Target, a polymerase nucleotidyl transferase domain-containing protein from Bacillota: MDIKREKEEYEALLKSELERITAELKKLGAEKILLFGSYARGREDLFTDLDIIAILKSDLPFIDRIGFIYRKIAPRVAADILVYTPEEWETVKEKPFFKKAVAEGRVLYEKVGDGRG

Starting antibody Fv, numbered sequentially along each chain: VH: EVQLLESGGGLVQPGGSLRLSCAASGFTIDFDRMSWVRQAPGKGLEWVSSIRHGGFIIYYADSVKGRFTISRDNSKNTLYLQMNSLRAEDTAVYYCARLSSSKKNSPRSQPVWGQGTTVTVSS VL: QAVLTQPASLSASPGASASLTCTLRSGINVRYARIYWYQQKPGSPPQYLLRYLGDYLKQQGSGVPSRFSGSKDASANAGILLISGLQSEDEADYYCMILHLPDLVFGGGTKLTVL

Computed backbone of the complex, before any changes:
């Protein structure tokens, strides 16, 4: 397998995993899903992880809900899935880290009309 | 040079508590994945806990969940592990580590381990 | 069903090569796993050797001799650490690691003896 083919196959894997993870998060009730980090800015580093923010309602404590999501989704690539409740997101989205993530990232999904409240 | 230095180990009775510290130099721990990994005498490496992304992503091994708390103080560039309700099976050398870095080919971004601090839980 | 399985021990002669395997549990495809390798000598902390995803998707640790290399055996669902030109100082414990639930998972380690 040559250099170009190996890179293309890994890039295809990242893309397909991103699509699968997004679909699974929607099934779990995510109201908004954001892609951020190096993948969102372009795939210049071949060790790039998927960095995702999911906003969804959860009764689980913060520490436990990420473990639940990982067990349910079982990512096949290195992925950081940050999980916030809608209330938590309204607070943290104004912090410098998250402002940059939103500004440089892209929205993969946002529930419209159904998520009012 | 990137370095990690653990402290706070010691001898403690079952049910007791200890707080481990890990001072980082040569880099800032703000958004890196910082981990505690332990090694019981004569045994392999066991991941204990990790903290990431400014402290809002925290994971624990099932064996320590509810008893151990990982935290950090960015102003002191220091990682902590609060260990409560200690058991004999918690006896180990505890390593502070940065085990996963996204930066390619940078010496300052590579995985690095501390020297370890020994915790002995004995009656 | 351990997530990562390593043989407990391996022996090889000075100057020879050693091939240390890290077999992933069924259901985890080694093709897509980024495998980290660490060396640990008695009384010392582990040290980073390298990480390997593919021949063009790898990183050698700073100061780690080129005689240490990573690869994969897809038919065995295993990552491989190859050490060529074995020297007496290569006698150590070797651990593989991957990112896997709940966060990081280590293999049980292989004790390499150089005789």

All structures and binding outcomes here are computed predictions, and none has been checked by experiment.

What does light-chain p.Asp55Arg do to the starting design, where this CDR-L2 aspartate has a backbone hydrogen bond to target Glu6? Predicted binding is about the same, so the starting design remains the template, the best design so far on which each step builds. Arginine keeps the bond, probably because a backbone contact depends little on side-chain charge.

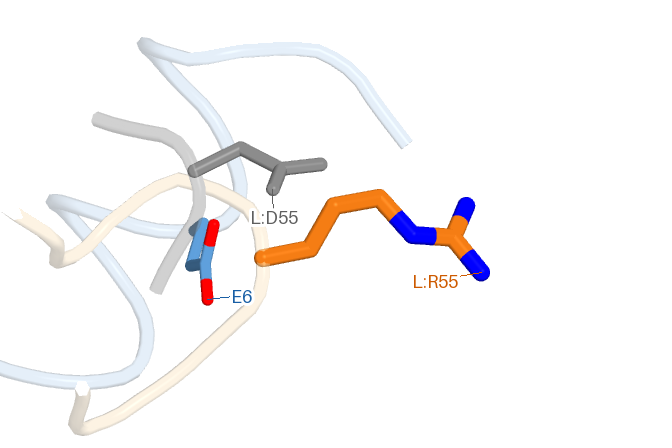
Light-chain p.Asp55Arg beside target Glu6, with the old side chain in gray, the new one in orange and the target in blue. These views use one predicted model apiece and draw its polar contacts as dashes; the text follows the consensus of the predictions, so the two can differ.

How does heavy-chain p.Ile58Leu / light-chain p.Tyr56Ile fare? The isoleucine only grazes target Ile63, while the tyrosine lies against target Asp2, Ile3 and Glu6 and has a backbone bond to Glu6. The modelled interface holds level, and neither change is kept. Heavy-chain Leu58 stays peripheral, and light-chain Ile56 gives up only target Asp2, suggesting that another hydrophobic side chain can do much the same job.

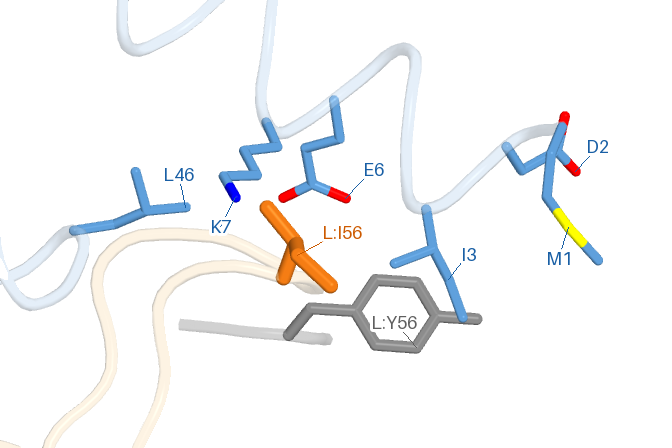
Light-chain p.Tyr56Ile near target Asp2, Ile3 and Glu6.

What comes of heavy-chain p.Phe56Tyr, which adds a hydroxyl to a CDR-H2 ring resting on target Phe97 and Phe98? The variant is a better predicted binder and becomes the template. The tyrosine meets target Lys95 and Phe98. A ring with a polar tip plausibly suits a place where aromatic surface borders a charged residue.

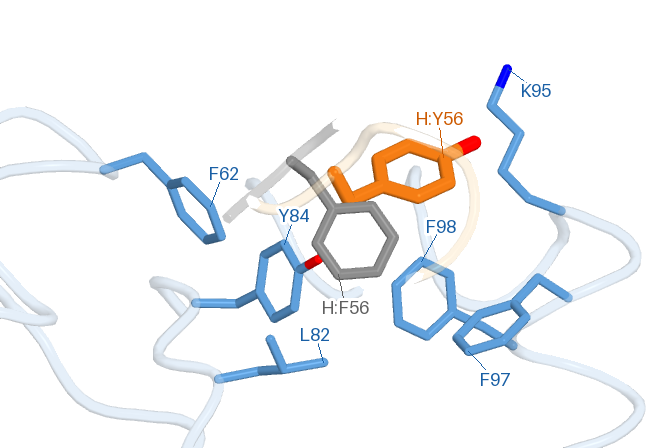
Heavy-chain p.Phe56Tyr among target Lys95, Phe97 and Phe98.

Does heavy-chain p.Ile57Ala / light-chain p.Tyr56Phe alter the picture? In the template, the isoleucine contacts target Leu82. The tyrosine lies along target Met1, Asp2, Ile3 and Glu6, with hydrogen bonds to the Met1 backbone and, through its own backbone, to Glu6. The modelled interface improves, and both changes are carried forward. Heavy-chain Ala57 only brushes target Asp80 and Leu82, while light-chain Phe56 moves along the target helix to Glu6, Lys7 and Tyr10. Light-chain Arg34 also gains a bond to the backbone of target Thr48. Losing the hydroxyl may let the ring settle better, but this step cannot separate the effects of the two changes.

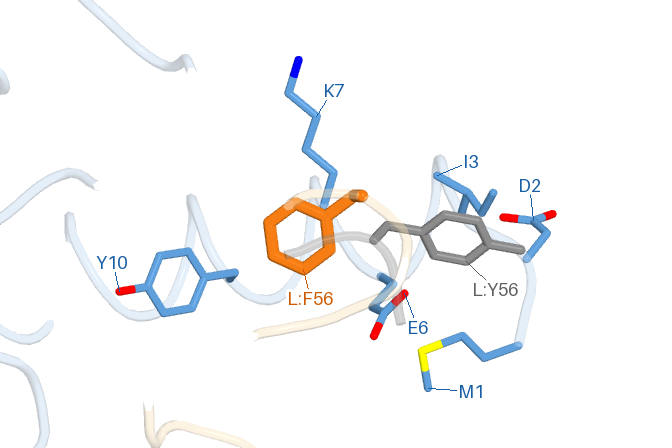
Light-chain p.Tyr56Phe with target Met1, Ile3, Glu6, Lys7 and Tyr10.

What happens with light-chain p.Gly54Asp, at a CDR-L2 glycine that scarcely reaches target Glu6? The result is a far poorer predicted binder, and the template keeps its glycine. The variant cannot be placed reliably on the target, so there are no new contacts to read. The loop may need a backbone shape that glycine adopts easily, or the added acid may be repelled by target Glu6.

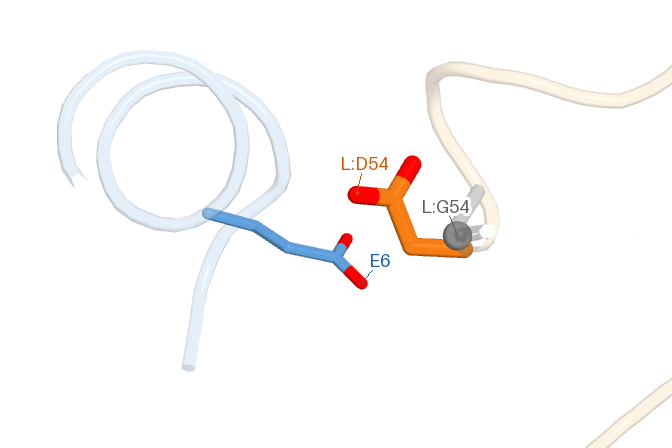
Light-chain p.Gly54Asp near target Glu6, with the variant laid onto the template's pose.

What if light-chain p.Phe56Asp puts an acid in place of the ring lying against target Glu6, Lys7 and Tyr10? This is expected to hurt badly, and the phenylalanine stays. Aspartate touches target Ile3 and has a backbone bond to Glu6, but leaves Lys7 and Tyr10. The likely costs are lost hydrophobic surface and extra negative charge near target Glu6.

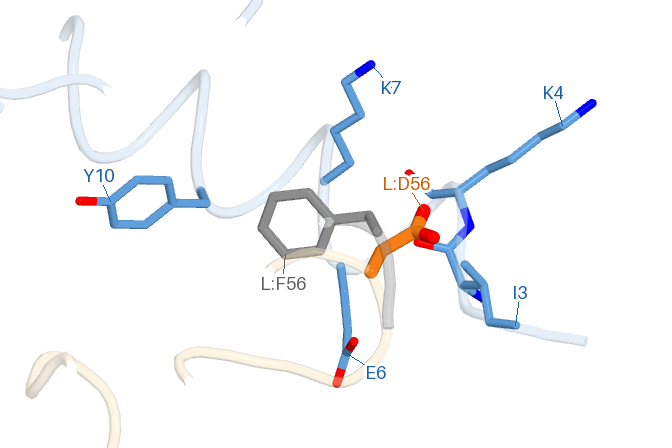
Light-chain p.Phe56Asp with target Ile3, Glu6, Lys7 and Tyr10.

How does the interface respond to heavy-chain p.His53Val? This CDR-H2 histidine sits among target Phe36, Leu82 and Phe97 and hydrogen-bonds to Asp80. Predicted binding hardly moves, and the template stands. Valine contacts target Phe36, Asp80 and Phe97, and heavy-chain Ile58 settles against target Ile63. Nonpolar contact may make up for the missing hydrogen bond.

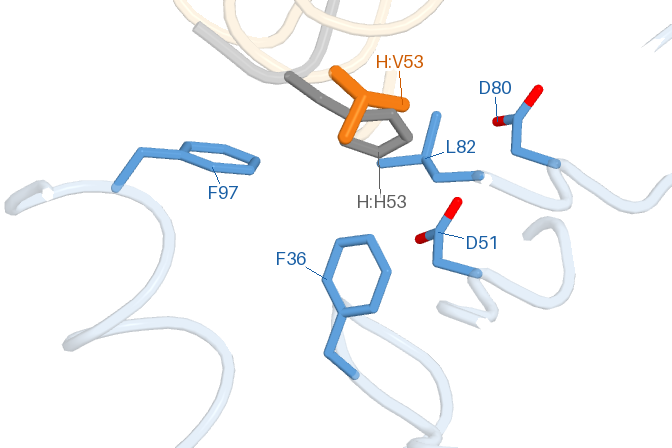
Heavy-chain p.His53Val among target Phe36, Asp80, Leu82 and Phe97.

And what of heavy-chain p.His53Asn, which offers a small amide to the same hydrophobic cluster and to target Asp80? The variant is an equivalent predicted binder, so histidine remains. Asparagine preserves the bond to target Asp80 and the contact with Phe97, but lets go of Phe36 and Leu82. Taken with valine, this suggests that the position can get by on either greasy contact or polar bonding.

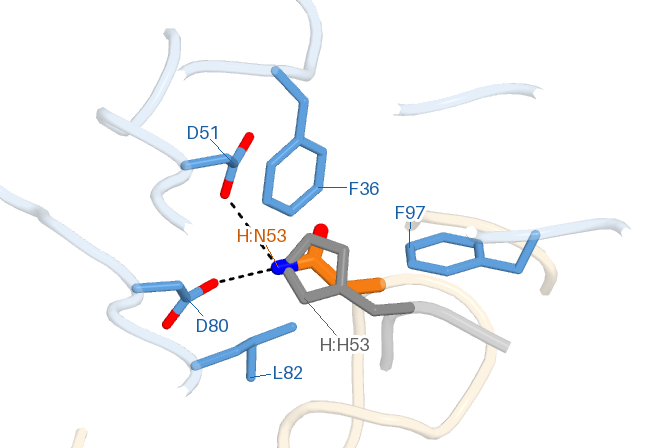
Heavy-chain p.His53Asn among target Phe36, Asp80, Leu82 and Phe97.

Where does heavy-chain p.Phe31Asp lead, given that this CDR-H1 ring leans on target Phe97? The modelled interface improves greatly, and the change joins the template. The aspartate itself hardly touches target Phe97, and the new contacts arise elsewhere. Heavy-chain His53 moves its hydrogen bond from target Asp80 to Asp51 and leaves Leu82, while heavy-chain Tyr59 gains a bond to target Tyr70. Removing a bulky ring may let the neighbouring CDR-H2 loop seat better, though the aspartate's own contacts do not explain so large a gain.

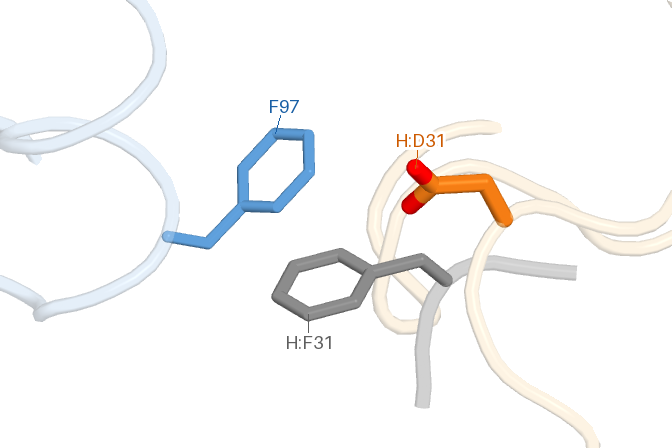
Heavy-chain p.Phe31Asp beside target Phe97.

What is the effect of heavy-chain p.Lys104His, at a CDR-H3 lysine that just skims target Leu46? It is expected neither to help nor to hurt, and is left out. Histidine makes only glancing contact with target Asp45 and Leu46, so the position probably lies too near the rim for this swap to matter.

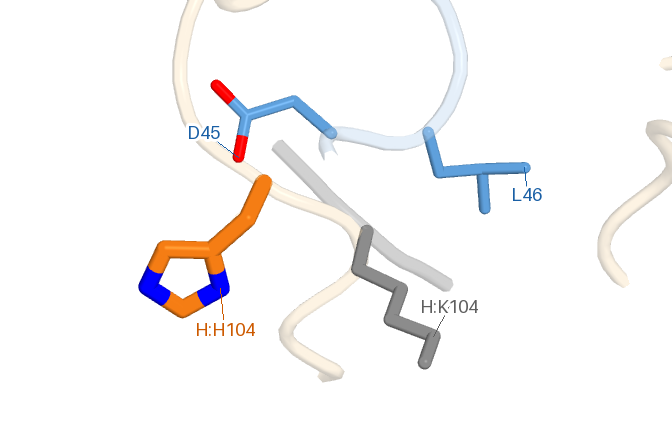
Heavy-chain p.Lys104His near target Asp45 and Leu46.

How does light-chain p.Arg34Leu / p.Leu53Glu turn out? The arginine rests on target Phe47, bonds to the Thr48 backbone and forms a salt bridge with Asp49, while the leucine touches target Tyr10. The modelled interface is about as good as before, and neither change is adopted. Light-chain Leu34 retains only target Phe47, and light-chain Glu53 still lies on target Tyr10. Elsewhere, heavy-chain His53 regains its bond to target Asp80, and light-chain Leu57 reaches target Tyr10. These gains may offset the lost polar contacts, but the share of each change is unknown.

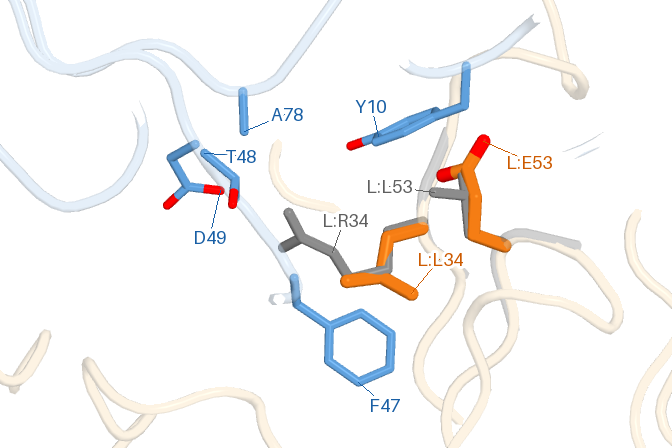
Light-chain p.Arg34Leu / p.Leu53Glu with target Tyr10, Phe47, Thr48 and Asp49.

What follows from light-chain p.Leu101Gln, where the CDR-L3 leucine nestles against target Tyr70, Ala78, Ala79 and Asp80? This variant is a poorer predicted binder, and leucine is retained. Glutamine keeps target Tyr70 and Ala79 and bonds to the Ala79 backbone, but loses Ala78 and Asp80. The bond from heavy-chain Tyr59 to target Tyr70 also disappears. A new hydrogen bond apparently does not repay the loss of a snug nonpolar fit.

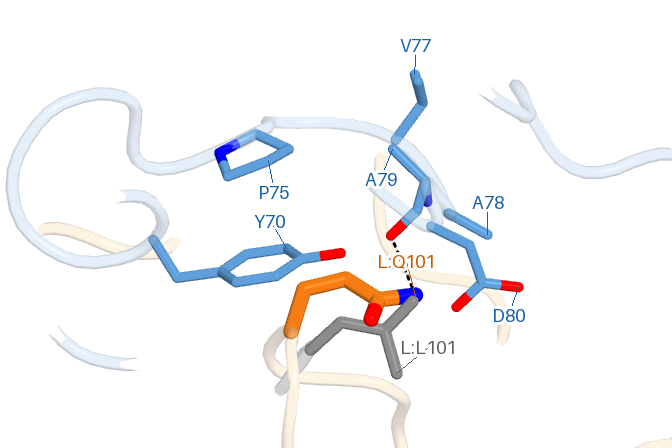
Light-chain p.Leu101Gln among target Tyr70, Ala78, Ala79 and Asp80.

Does light-chain p.Tyr32Trp, enlarging a CDR-L1 ring that touches target Leu13, make a difference? Predicted binding stays much the same, and the template is unchanged. Tryptophan spreads across target Glu9, Tyr10 and Leu13. The added contacts may be too shallow to count, so touching more of the target is not in itself a gain.

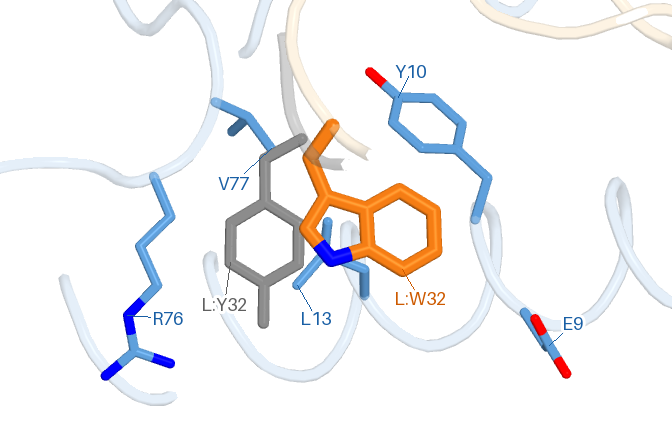
Light-chain p.Tyr32Trp with target Glu9, Tyr10 and Leu13.

What does heavy-chain p.Tyr59Ile bring? This CDR-H2 tyrosine lies against target Ile66 and Tyr70 and hydrogen-bonds to Tyr70 and Asp80. The modelled interface deteriorates, so tyrosine stays. Isoleucine finds no lasting contact with the target, presumably because it is too short to span the gap and has no hydroxyl to bond with.

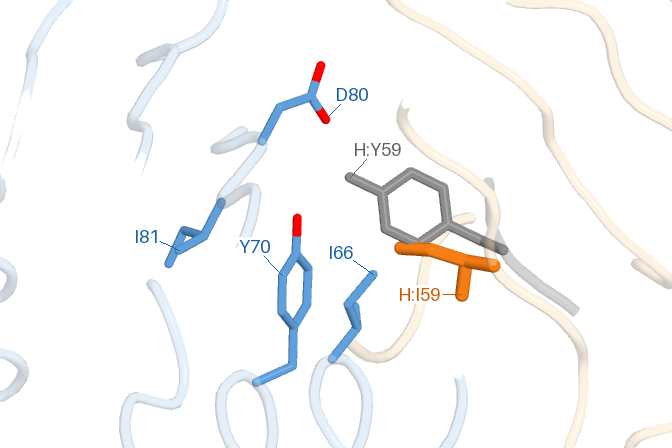
Heavy-chain p.Tyr59Ile with target Ile66, Tyr70 and Asp80.

How does light-chain p.Pro102Tyr play out at a CDR-L3 proline resting on target Tyr70? The change is expected to hurt and is set aside. The tyrosine reaches target Gly67 as well as Tyr70, yet heavy-chain Tyr59 loses its bond to target Tyr70, and light-chain Asp55 its backbone bond to target Glu6. Proline may hold the loop in a useful shape, or the larger ring may nudge the binder out of position despite some added contacts.

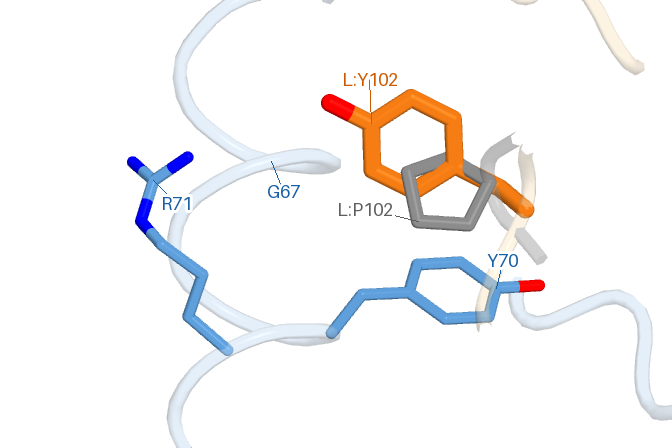
Light-chain p.Pro102Tyr near target Gly67, Tyr70 and Arg71.

What about heavy-chain p.Ser102Lys, at a CDR-H3 serine in faint contact with target Ser38? The modelled interface neither improves nor deteriorates appreciably, and serine remains. Lysine forms a salt bridge with target Asp51. Its value may be cancelled by the cost of fixing a flexible side chain and stripping water from the charges.

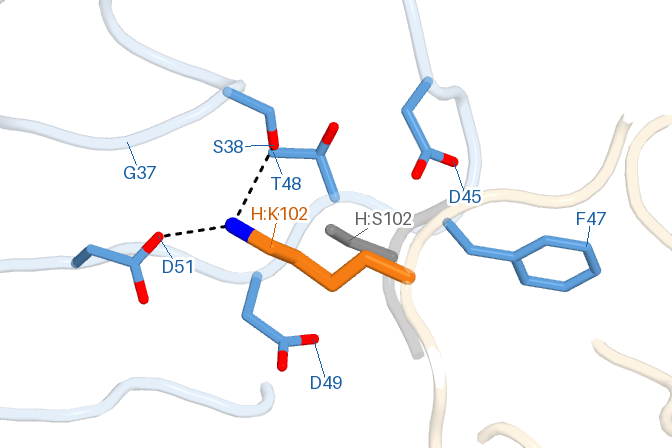
Heavy-chain p.Ser102Lys with target Ser38, Asp49 and Asp51.

What results when heavy-chain p.Tyr59Arg puts a long, positive side chain in place of the ring that contacts target Ile66 and Tyr70 and bonds to Tyr70 and Asp80? The variant is a much poorer predicted binder, and the template keeps tyrosine. Arginine only grazes target Ile63 and Gly67, forming no salt bridge with Asp80, and light-chain Gln59 loses contact with target Phe47. Together with isoleucine, this suggests that the site needs both the ring and its hydroxyl, and that neither hydrophobicity nor length is enough.

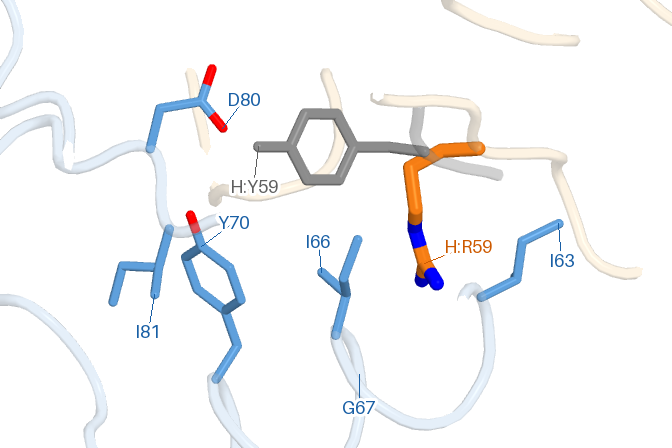
Heavy-chain p.Tyr59Arg with target Ile63, Ile66, Gly67, Tyr70 and Asp80.

The best design overall carries heavy-chain p.Phe31Asp / p.Phe56Tyr / p.Ile57Ala and light-chain p.Tyr56Phe. It is a far better predicted binder than the start, and its interface is modelled with confidence.

Its sequence: VH: EVQLLESGGGLVQPGGSLRLSCAASGFTIDDDRMSWVRQAPGKGLEWVSSIRHGGYAIYYADSVKGRFTISRDNSKNTLYLQMNSLRAEDTAVYYCARLSSSKKNSPRSQPVWGQGTTVTVSS VL: QAVLTQPASLSASPGASASLTCTLRSGINVRYARIYWYQQKPGSPPQYLLRYLGDFLKQQGSGVPSRFSGSKDASANAGILLISGLQSEDEADYYCMILHLPDLVFGGGTKLTVL

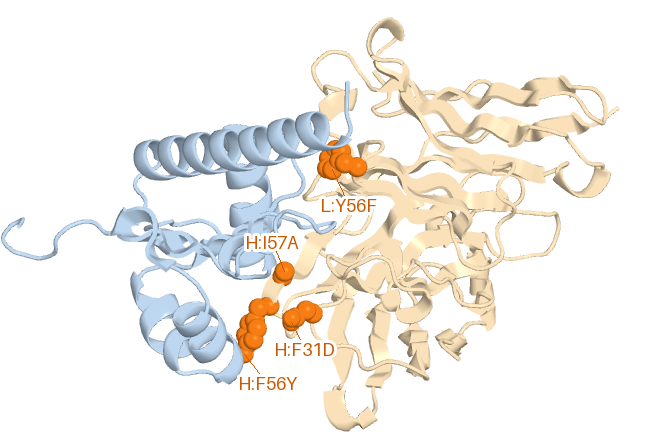
The whole final complex, with the target in pale blue, the binder in pale orange and the side chains that differ from the start as orange spheres.

What, then, does this target want from a binder? The predictions favor close packing around target Tyr70, supplied by tyrosine at heavy-chain 59, leucine at light-chain 101 and proline at light-chain 102. They also favor tyrosine at heavy-chain 56 against target Phe97 and Phe98, and a small aspartate over a bulky ring at heavy-chain 31. Along the target helix bearing Glu6, Lys7 and Tyr10, they favor a hydrophobic side chain at light-chain 56, with phenylalanine doing best in the company of heavy-chain Ala57.

In the final model, heavy-chain Arg33 and Arg52 and light-chain Arg34 meet the acidic patch of target Asp49, Asp51 and Asp80. The two heavy-chain arginines are never varied, while the light-chain one can be replaced in a paired change at no clear predicted cost. Heavy-chain 53, 102 and 104 and light-chain 32 and 55 tolerate the alternatives tried. The predictions argue against aspartate at light-chain 54 or 56 near target Glu6, against replacing heavy-chain Tyr59, and against trading the fit of CDR-L3 for a polar or bulkier side chain.